# Designing an antibody Fv against an S4 domain surface

This site posed a problem of mixed chemistry: a binder had to cover exposed hydrocarbon while accommodating the carboxylates, amides and backbone groups around it, which are costly to strip of water. The target was an RNA-binding S4 domain-containing protein from Actinomycetes, and the site spanned a helix, neighbouring loops and a little strand. All structures were computed rather than measured, as was every verdict on whether an edit strengthened, weakened or maintained binding.

Target sequence: MAHPGTEPVDVPIRDTAIRLGQFLKLSGLIDSGADAKAVIANGLVTVNGEVENRRGRQLQPADVVMFAGRGARVAAG

Starting Fv: VH: EVQLEESGPELVKPGASVKISCKASGYDFPDEGMNWLRQKPGQGLEWIGWVFPKYDFYNEKFKDKATLTADTSSSIVYMHLSSLTSDDNAVYFCTRNEEEPAFAYWGEGTLLTVSS VL: DILMTQTPLSLPVSLGDQASISCRSSQSLLSSNGKAYREWYLQKPGQSPTLLIYKLSNRLSGVPDRFSGSGSGTDFTLKISRVEAEDLGVYYCFQIDVNLRTFGAGTKLEVK

Predicted structure:
Amino acid sequence: MAHPGTEPVDVPIRDTAIRLGQFLKLSGLIDSGADAKAVIANGLVTVNGEVENRRGRQLQPADVVMFAGRGARVAAG
Amino acid sequence: EVQLEESGPELVKPGASVKISCKASGYDFPDEGMNWLRQKPGQGLEWIGWVFPKYDFYNEKFKDKATLTADTSSSIVYMHLSSLTSDDNAVYFCTRNEEEPAFAYWGEGTLLTVSS
Amino acid sequence: DILMTQTPLSLPVSLGDQASISCRSSQSLLSSNGKAYREWYLQKPGQSPTLLIYKLSNRLSGVPDRFSGSGSGTDFTLKISRVEAEDLGVYYCFQIDVNLRTFGAGTKLEVK
């Protein structure tokens, strides 16, 4: 369940797309890329409101990633 | 071989707290973390939450009841349950996934009895 | 919030019978990319649950092929083509949706 008042933070990317595991670290939703496997594998990460268990899921601008009540939106660089 | 060894049964009074442990072996702990579930007598299963050394994730129903922690140096996960009542009577399981968000490995369960 | 309805709650069978157990969620849980985080567990008396089926229809290694999972939309089903004594116990369906992990109430598979 998301925390009250939590809005996804816009996070610019350099390319036209980014992989989910990379974005979790870039956005600060996780501290280390090594932790991406654990949070994704346990079904704790959503993309656009749907659980995603693939670290390599390609994300595009406007995609919203949520973990533990915090969110980040992919933004064009 | 993955093994999850839970602490023994607990008998406590209402209002007390308890700390249940789950010792992991047979893999490079913490790998993908640990989940906790409960099963009340004669009832089904409820997911309590998940813990990893720097992260936790709780079922909202349990966020004021349970606190999950992980000790990497000992390979033990702990669940602290507070303000116990008879509604907390249950068997508590630790469990972990493998590659999918599915509970592939289970502890034997810890029976908690809150008696008045 | 999502409600899981598991039917039947009790399923008496003769050994060798086919058995079918169903779960229905109050909302469709299929993602736009086709993922279906729906699972089946068996709990034998005095034991911890064990995983049988994950991702709707994938059997865990070591689970006999007489077990099969299927489903669409809000419904998913576990079938046992020929019940053996080792299959007796309580079956639970399970699903993951966003922040919720929900089990069905259980189906007791027992000899009539």
């Amino acid at each position: 369940m998301a925390h009250p008042g939590t809005e996804p933070v816009d996070v610019p990317i350099r390319d036209t797309a980014i992989r989910l595991g990379q974005f979790l670290k870039l956005s600060g939703l996780i501290d280390s890329g090594a932790d991406a496997k654990a949070v994704i594998a346990n079904g704790l990460v959503t993309v656009n409101g749907e659980v995603e268990n693939r670290r390599g899921r390609q994300l595009q601008p406007a995609d919203v990633v949520m973990f533990a009540g915090r969110g980040a939106r992919v933004a064009a660089g | 071989e993955v093994q999850l060894e839970e602490s023994g049964p607990e008998l406590v009074k209402p209002g007390a707290s308890v700390k249940i442990s789950c010792k992991a072996s047979g893999y490079d702990f913490p790998d993908e973390g640990m989940n906790w579930l409960r099963q009340k007598p004669g009832q089904g299963l409820e997911w309590i939450g998940w813990v990893f050394p720097k992260y936790d994730f709780y079922n909202e129903k349990f966020k004021d009841k349970a606190t999950l922690t992980a000790d990497t140096s000992s390979s033990i996960v702990y669940m602290h349950l507070s303000s116990l009542t008879s509604d907390d009577n249950a068997v508590y399981f630790c469990t972990r996934n493998e590659e999918e968000p599915a509970f592939a490995y289970w502890g034997e369960g810890t029976l908690l009895t809150v008696s008045s | 919030d999502i409600l899981m309805t598991q039917t039947p709650l009790s399923l008496p069978v003769s050994l060798g019978d086919q058995a079918s157990i169903s779960c229905r969620s109050s909302q469709s849980l299929l993602s736009s990319n086709g993922k279906a985080y729906r699972e089946w567990y068996l709990q034998k008396p005095g034991q911890s649950p064990t995983l049988l089926i994950y991702k709707l229809s994938n059997r865990l290694s070591g689970v006999p092929d007489r077990f099969s999972g299927s489903g669409s939309g809000t419904d998913f089903t576990l079938k046992i083509s020929r019940v053996e004594a080792e299959d007796l116990g309580v079956y639970y369906c399970f699903q993951i949706d966003v922040n919720l992990r929900t089990f069905g109430a259980g189906t007791k598979l027992e000899v009539k």

Numbering is sequential along each chain, not an antibody scheme. Binder residues carry VH or VL, and all others belong to the target.

In the starting model, VH Trp50, Phe52, Tyr55 and Phe57 covered a target patch including Ile30, Ala38, Val39, Leu44 and Phe67. Polar groups from both chains surrounded target Asn42, CDR-H1 carboxylates paired with target Lys37, and CDR-L1 lay along the target's Glu50–Asn53 stretch.

## CDR-L3 and the contacts along the helix

VL p.Asn99Tyr, in CDR-L3, left predicted binding essentially unchanged. The asparagine had no stable partner, whereas the tyrosine rested against His3 near the target's N terminus. That region may be too mobile to reward packing, and the edit was not kept.

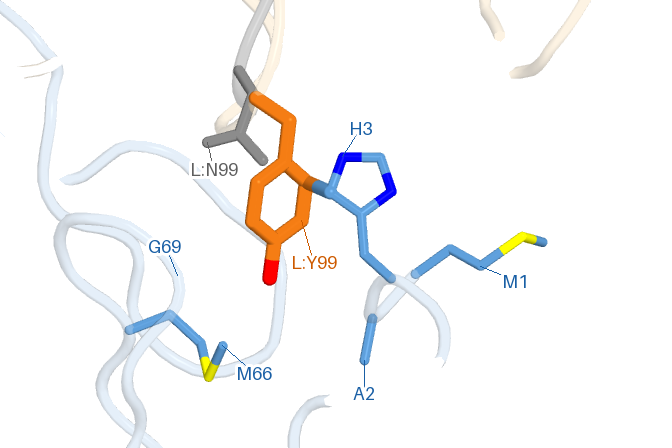
VL p.Asn99Tyr, with the old side chain gray, the new one orange, and target residues including His3, Met66 and Gly69 blue. Only one of the repeated predictions is pictured each time, with dashes for its possible hydrogen bonds; the text goes by what most predictions agree on, which may be fewer bonds.

VH p.Glu32Asp, in CDR-H1, ranked level with the starting design. The shorter acid retained the salt bridge to Lys37, the packing against Ala38 and the backbone hydrogen bond to Asn42. It gave up only Ala41, apparently at little cost.

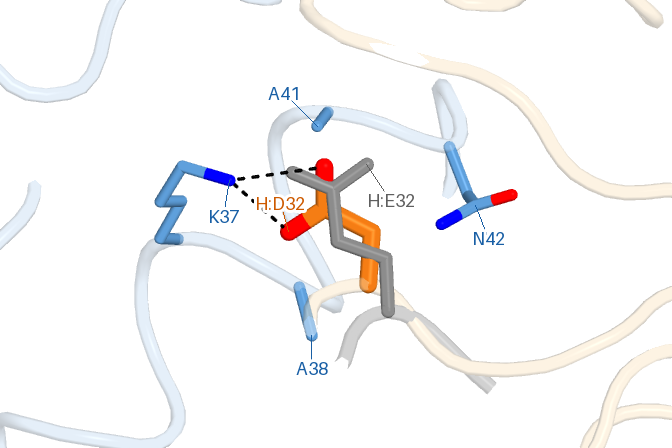
VH p.Glu32Asp beside target Lys37, Ala38, Ala41 and Asn42.

VH p.Tyr55Glu, in CDR-H2, caused a large predicted loss. The tyrosine had lain against Ile30, Asp35 and Phe67 and hydrogen-bonded to Asp35 and the Asp31 backbone. The mutant could not be placed reliably, but glutamate probably both removed the ring's packing and brought negative charge toward Asp35.

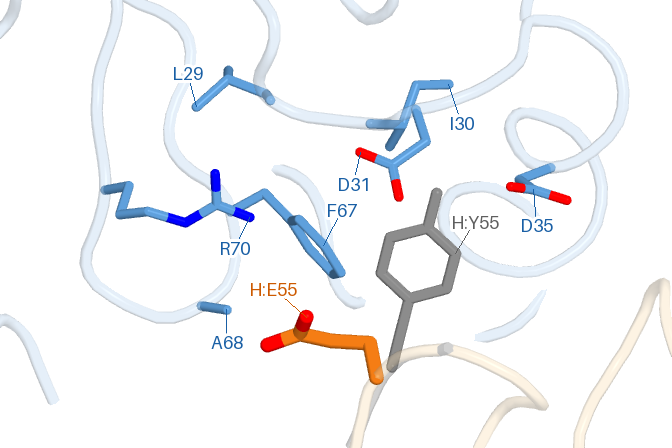
VH p.Tyr55Glu laid onto the earlier design's pose, near target Ile30, Asp31, Asp35 and Phe67.

## CDR-L1 beside target Glu50

With VL p.Ser32Glu, the prediction hardly moved. Serine's backbone and side-chain hydrogen bonds to Glu50 gave way to a close approach between like charges. Surrounding water may have softened the repulsion.

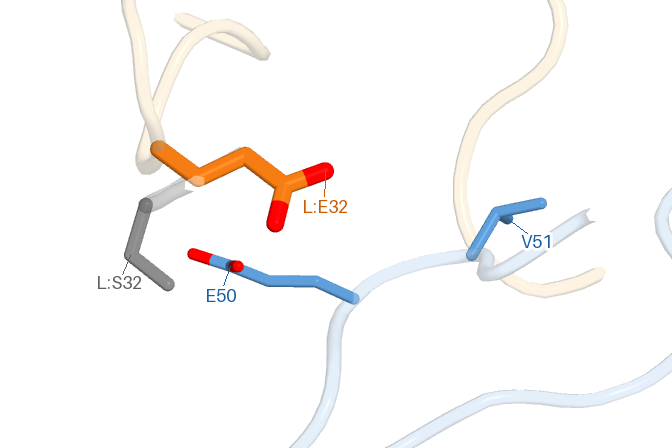
VL p.Ser32Glu with target Glu50 and Val51.

VL p.Ser32Thr was also computed to be neutral. Threonine preserved a hydroxyl but made no lasting contact with the target, again suggesting that serine's bonds to Glu50 contributed little.

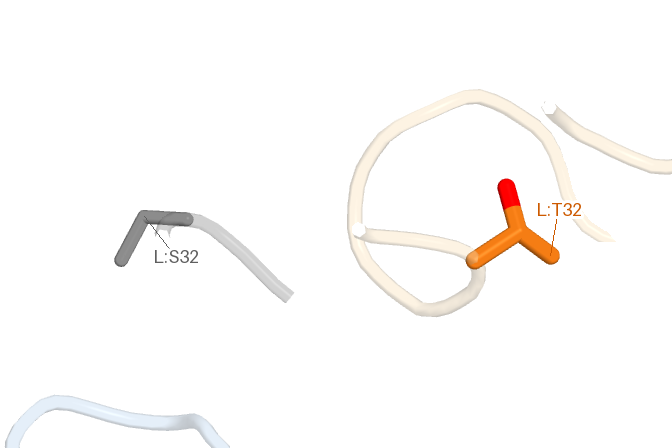
VL p.Ser32Thr, with the old binder laid onto the new pose and no target residue close enough to draw.

## The loops around target Asn42

VH p.Asn97Lys, in CDR-H3, came out neither ahead nor behind, so the starting Fv remained the best design so far. Hydrogen bonds to Asn42 and the Ala41 backbone were replaced by lysine packing against Asn42, which VH Pro101 no longer contacted. The new packing may have offset these losses.

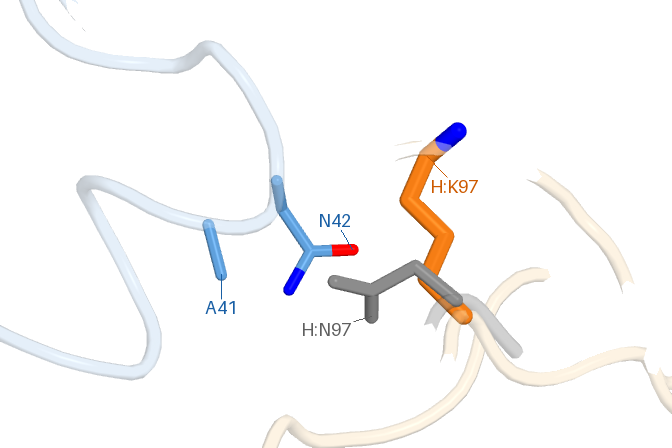
VH p.Asn97Lys next to target Ala41 and Asn42.

VL p.Asp97Tyr, in CDR-L3, improved predicted binding and was carried forward. Neither residue touched the target consistently, so direct contacts did not explain the gain. Removing a negative charge or altering the loop's shape might have helped.

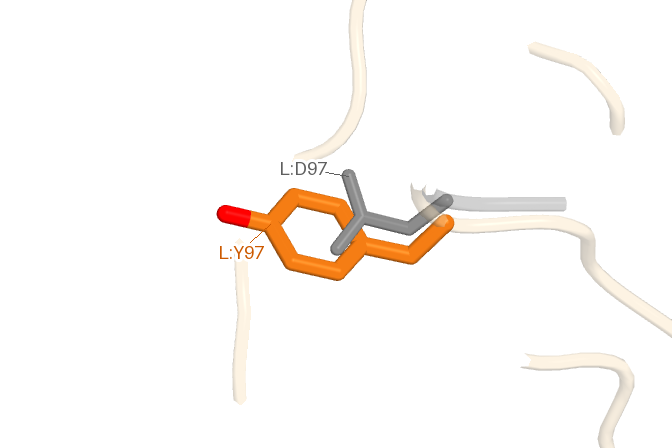
VL p.Asp97Tyr, with no target residue near enough to appear.

Added to that design, VH p.Gly33Ala in CDR-H1 ranked higher and was also kept. Glycine had made no persistent contact, while alanine nestled against Asn42 and Leu44 and formed a backbone hydrogen bond to Asn42. The methyl group plausibly filled a small space and restrained the loop.

The pose shifted too. VH Asp31 gained a backbone hydrogen bond to Asn42, VH Trp50 reached Ala68, and VH Phe52 met Val39. Meanwhile VH Glu32 lost its Lys37 salt bridge and its packing against Ala38 and Ala41, so the benefit may have reflected the whole rearrangement.

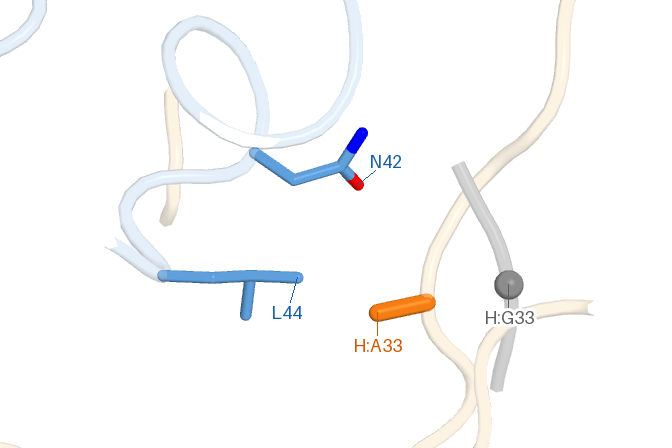
VH p.Gly33Ala with target Asn42 and Leu44, the old binder laid onto the new pose.

## CDR-H3 at the end of the helix

Predicted binding was unchanged by VH p.Glu100Gly relative to the best design so far. Glutamate had only grazed Asn53, and glycine made a main-chain hydrogen bond with the Ala41 backbone. VH Pro101 picked up Val51, but VH Phe52 left Asn42 and Leu44, in what looked like an even trade.

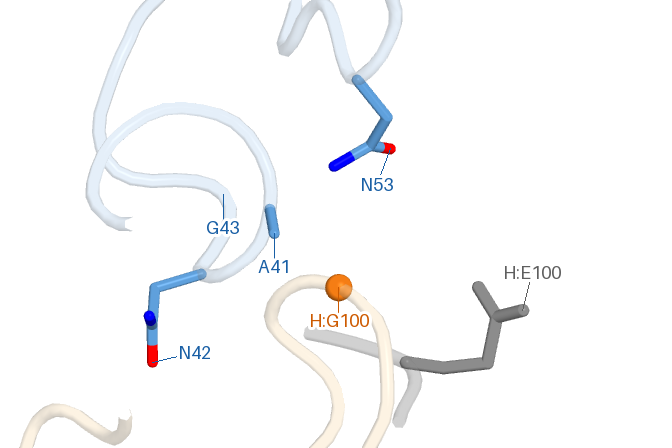
VH p.Glu100Gly near target Ala41, Asn42, Gly43 and Asn53.

VH p.Pro101Trp brought neither a predicted gain nor a loss. Proline had sat against Asn42 and Gly43, whereas the much larger indole found no regular partner. Compensation may have come from VH Glu99 packing against Asn53 and from new hydrogen bonds linking VL Ser31 to Glu50 and VL Asn99 to the Met66 backbone.

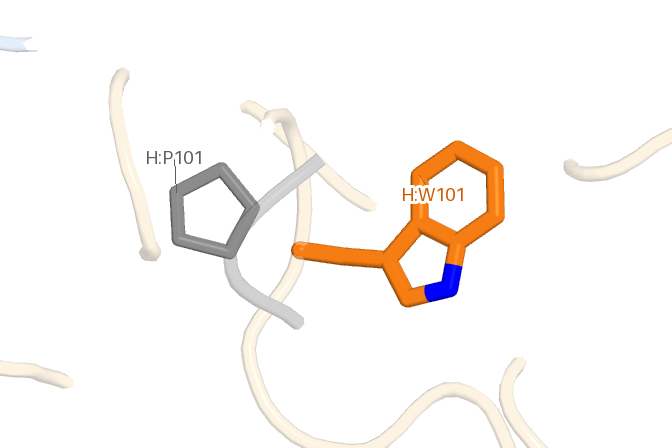
VH p.Pro101Trp, with the old binder laid onto the new pose and no target residue within drawing range.

VH p.Pro101Phe likewise tied in the prediction. This ring also failed to replace proline's contacts, although VH Glu99 gained packing against Ala41. Neither aromatic seemed to find a pocket, and proline stayed.

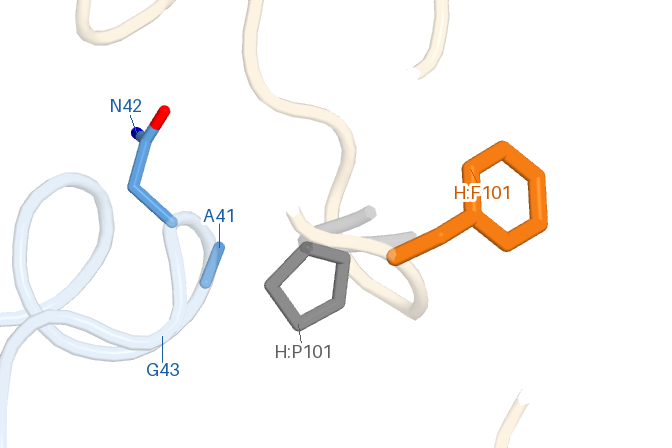
VH p.Pro101Phe alongside target Ala41, Asn42 and Gly43.

## Nonpolar contacts at target Leu44 and Val51

VH p.Trp50Val, in CDR-H2, was computed to be strongly unfavorable. In the best design so far, the indole spanned Leu44, Phe67 and Ala68. The mutant gave no trustworthy bound arrangement, and valine, though hydrophobic, was presumably too small to bridge this patch.

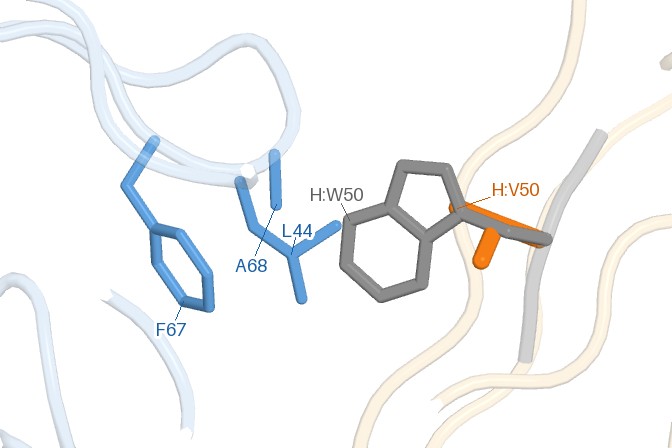
VH p.Trp50Val laid onto the earlier design's pose, with target Leu44, Phe67 and Ala68.

VL p.Ile96Val, in CDR-L3, ranked about the same as the best design so far. Valine still reached Val51, suggesting that isoleucine's extra carbon was dispensable. VH Glu100 and VL Asn99 gained hydrogen bonds to the backbones of Ala41 and Met66, respectively, while VH Pro101 left Gly43.

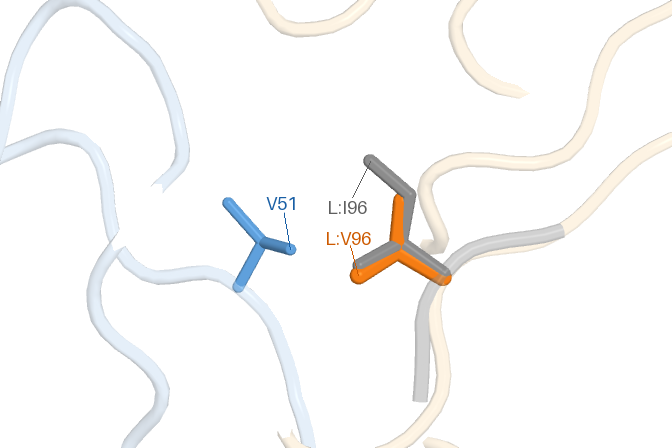
VL p.Ile96Val and target Val51.

VL p.Ile96Pro came out far behind in the prediction. Packing against Val51 dwindled to a glancing touch, and VL Val98 lost its main-chain hydrogen bond with Gly49. VH Phe52 also parted from Leu44, and VH Pro101 from Gly43. Because valine was tolerated, proline's constrained backbone and missing amide hydrogen were likelier causes than its size.

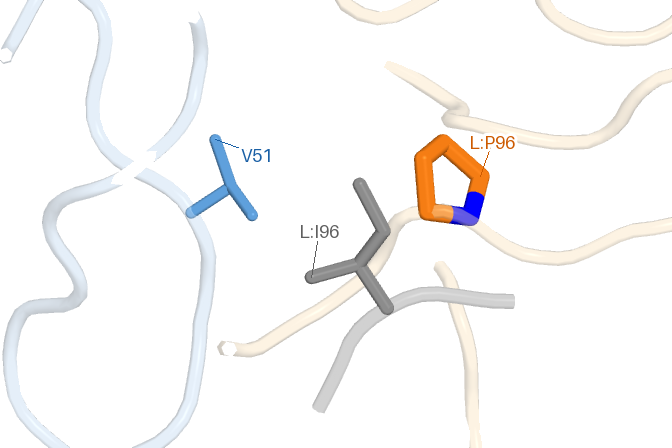
VL p.Ile96Pro and target Val51.

## CDR-L1 and CDR-H1 on the flanks

VL p.Ser32Lys made no appreciable difference to predicted binding. Serine only brushed Glu50 in this background, and lysine formed no salt bridge or other stable contact despite its complementary charge. Elsewhere, VL Asn99 gained hydrogen bonds to the Met66 and Phe67 backbones, and VH Phe52 lost Asn42.

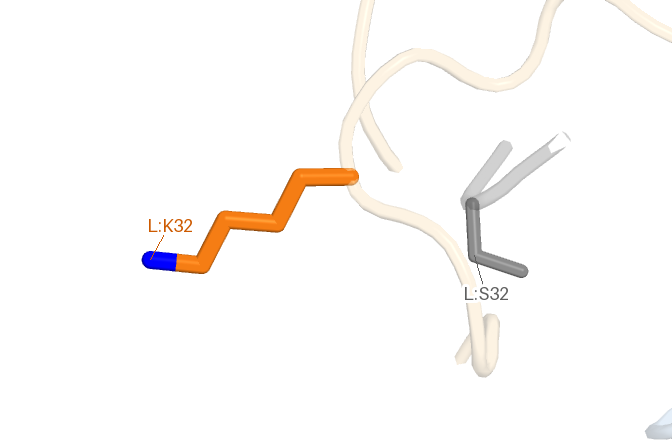
VL p.Ser32Lys, with the old binder laid onto the new pose and no target residue close enough to show.

VH p.Glu32His produced a predicted gain and joined the retained edits. Both side chains merely skimmed Asn42, but the pose moved. VH Asn97 gained a hydrogen bond to Asn42, and VH Glu99 settled against Gly43 and hydrogen-bonded to Asn53. In exchange, VH Ala33 left Leu44, VH Pro101 left Gly43, and VL Tyr37 lost its bond to Asn53. The benefit was probably indirect, through a reseating of CDR-H3 after removal of an acid that no longer paired with Lys37.

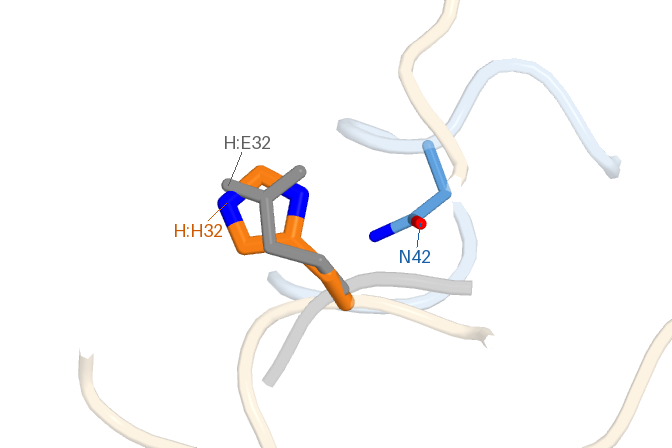
VH p.Glu32His near target Asn42.

On that design, VL p.Ser31Thr in CDR-L1 was computed to be neutral and was not adopted. Both residues leaned against Glu50, and the added methyl group found nothing new.

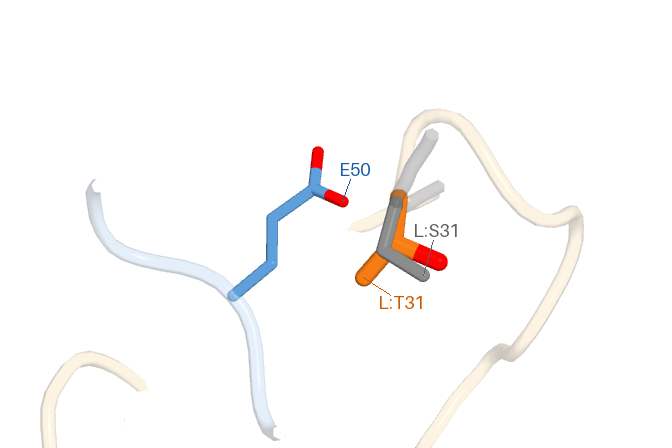
VL p.Ser31Thr near target Glu50.

## The whole interface

The best design overall was VH p.Glu32His + VH p.Gly33Ala + VL p.Asp97Tyr. It ranked far higher than the start, and its interface was predicted with confidence.

Final Fv: VH: EVQLEESGPELVKPGASVKISCKASGYDFPDHAMNWLRQKPGQGLEWIGWVFPKYDFYNEKFKDKATLTADTSSSIVYMHLSSLTSDDNAVYFCTRNEEEPAFAYWGEGTLLTVSS VL: DILMTQTPLSLPVSLGDQASISCRSSQSLLSSNGKAYREWYLQKPGQSPTLLIYKLSNRLSGVPDRFSGSGSGTDFTLKISRVEAEDLGVYYCFQIYVNLRTFGAGTKLEVK

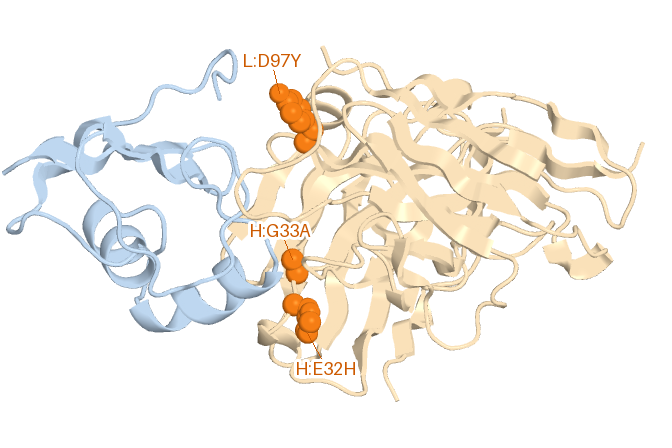
The final complex, with the target pale blue, the binder pale orange and the side chains that differ from the start as orange spheres.

The predictions favored large aromatics over the target's hydrophobic patch: VH Trp50 across Leu44, Phe67 and Ala68, and VH Tyr55 combining ring packing with hydrogen bonds to Asp35 and the Asp31 backbone. VH Phe52 and VH Phe57 extended that cover, and VH Lys54 paired with Asp35, although these positions were never varied.

Around Asn42, the favored design used backbone hydrogen bonds from VH Asp31, Ala33 and Glu99, together with the amide of VH Asn97, where lysine had been tolerated. Alanine was preferred to glycine at VH 33, and a branched aliphatic residue at VL 96 suited Val51. Histidine at VH 32 and tyrosine at VL 97 outranked the original acids, apparently by indirect means.

The predictions argued against an acid at VH 55, a small side chain at VH 50 and proline at VL 96. They offered no reward for aromatic bulk at VH 101 or VL 99, or for either charge at VL 32.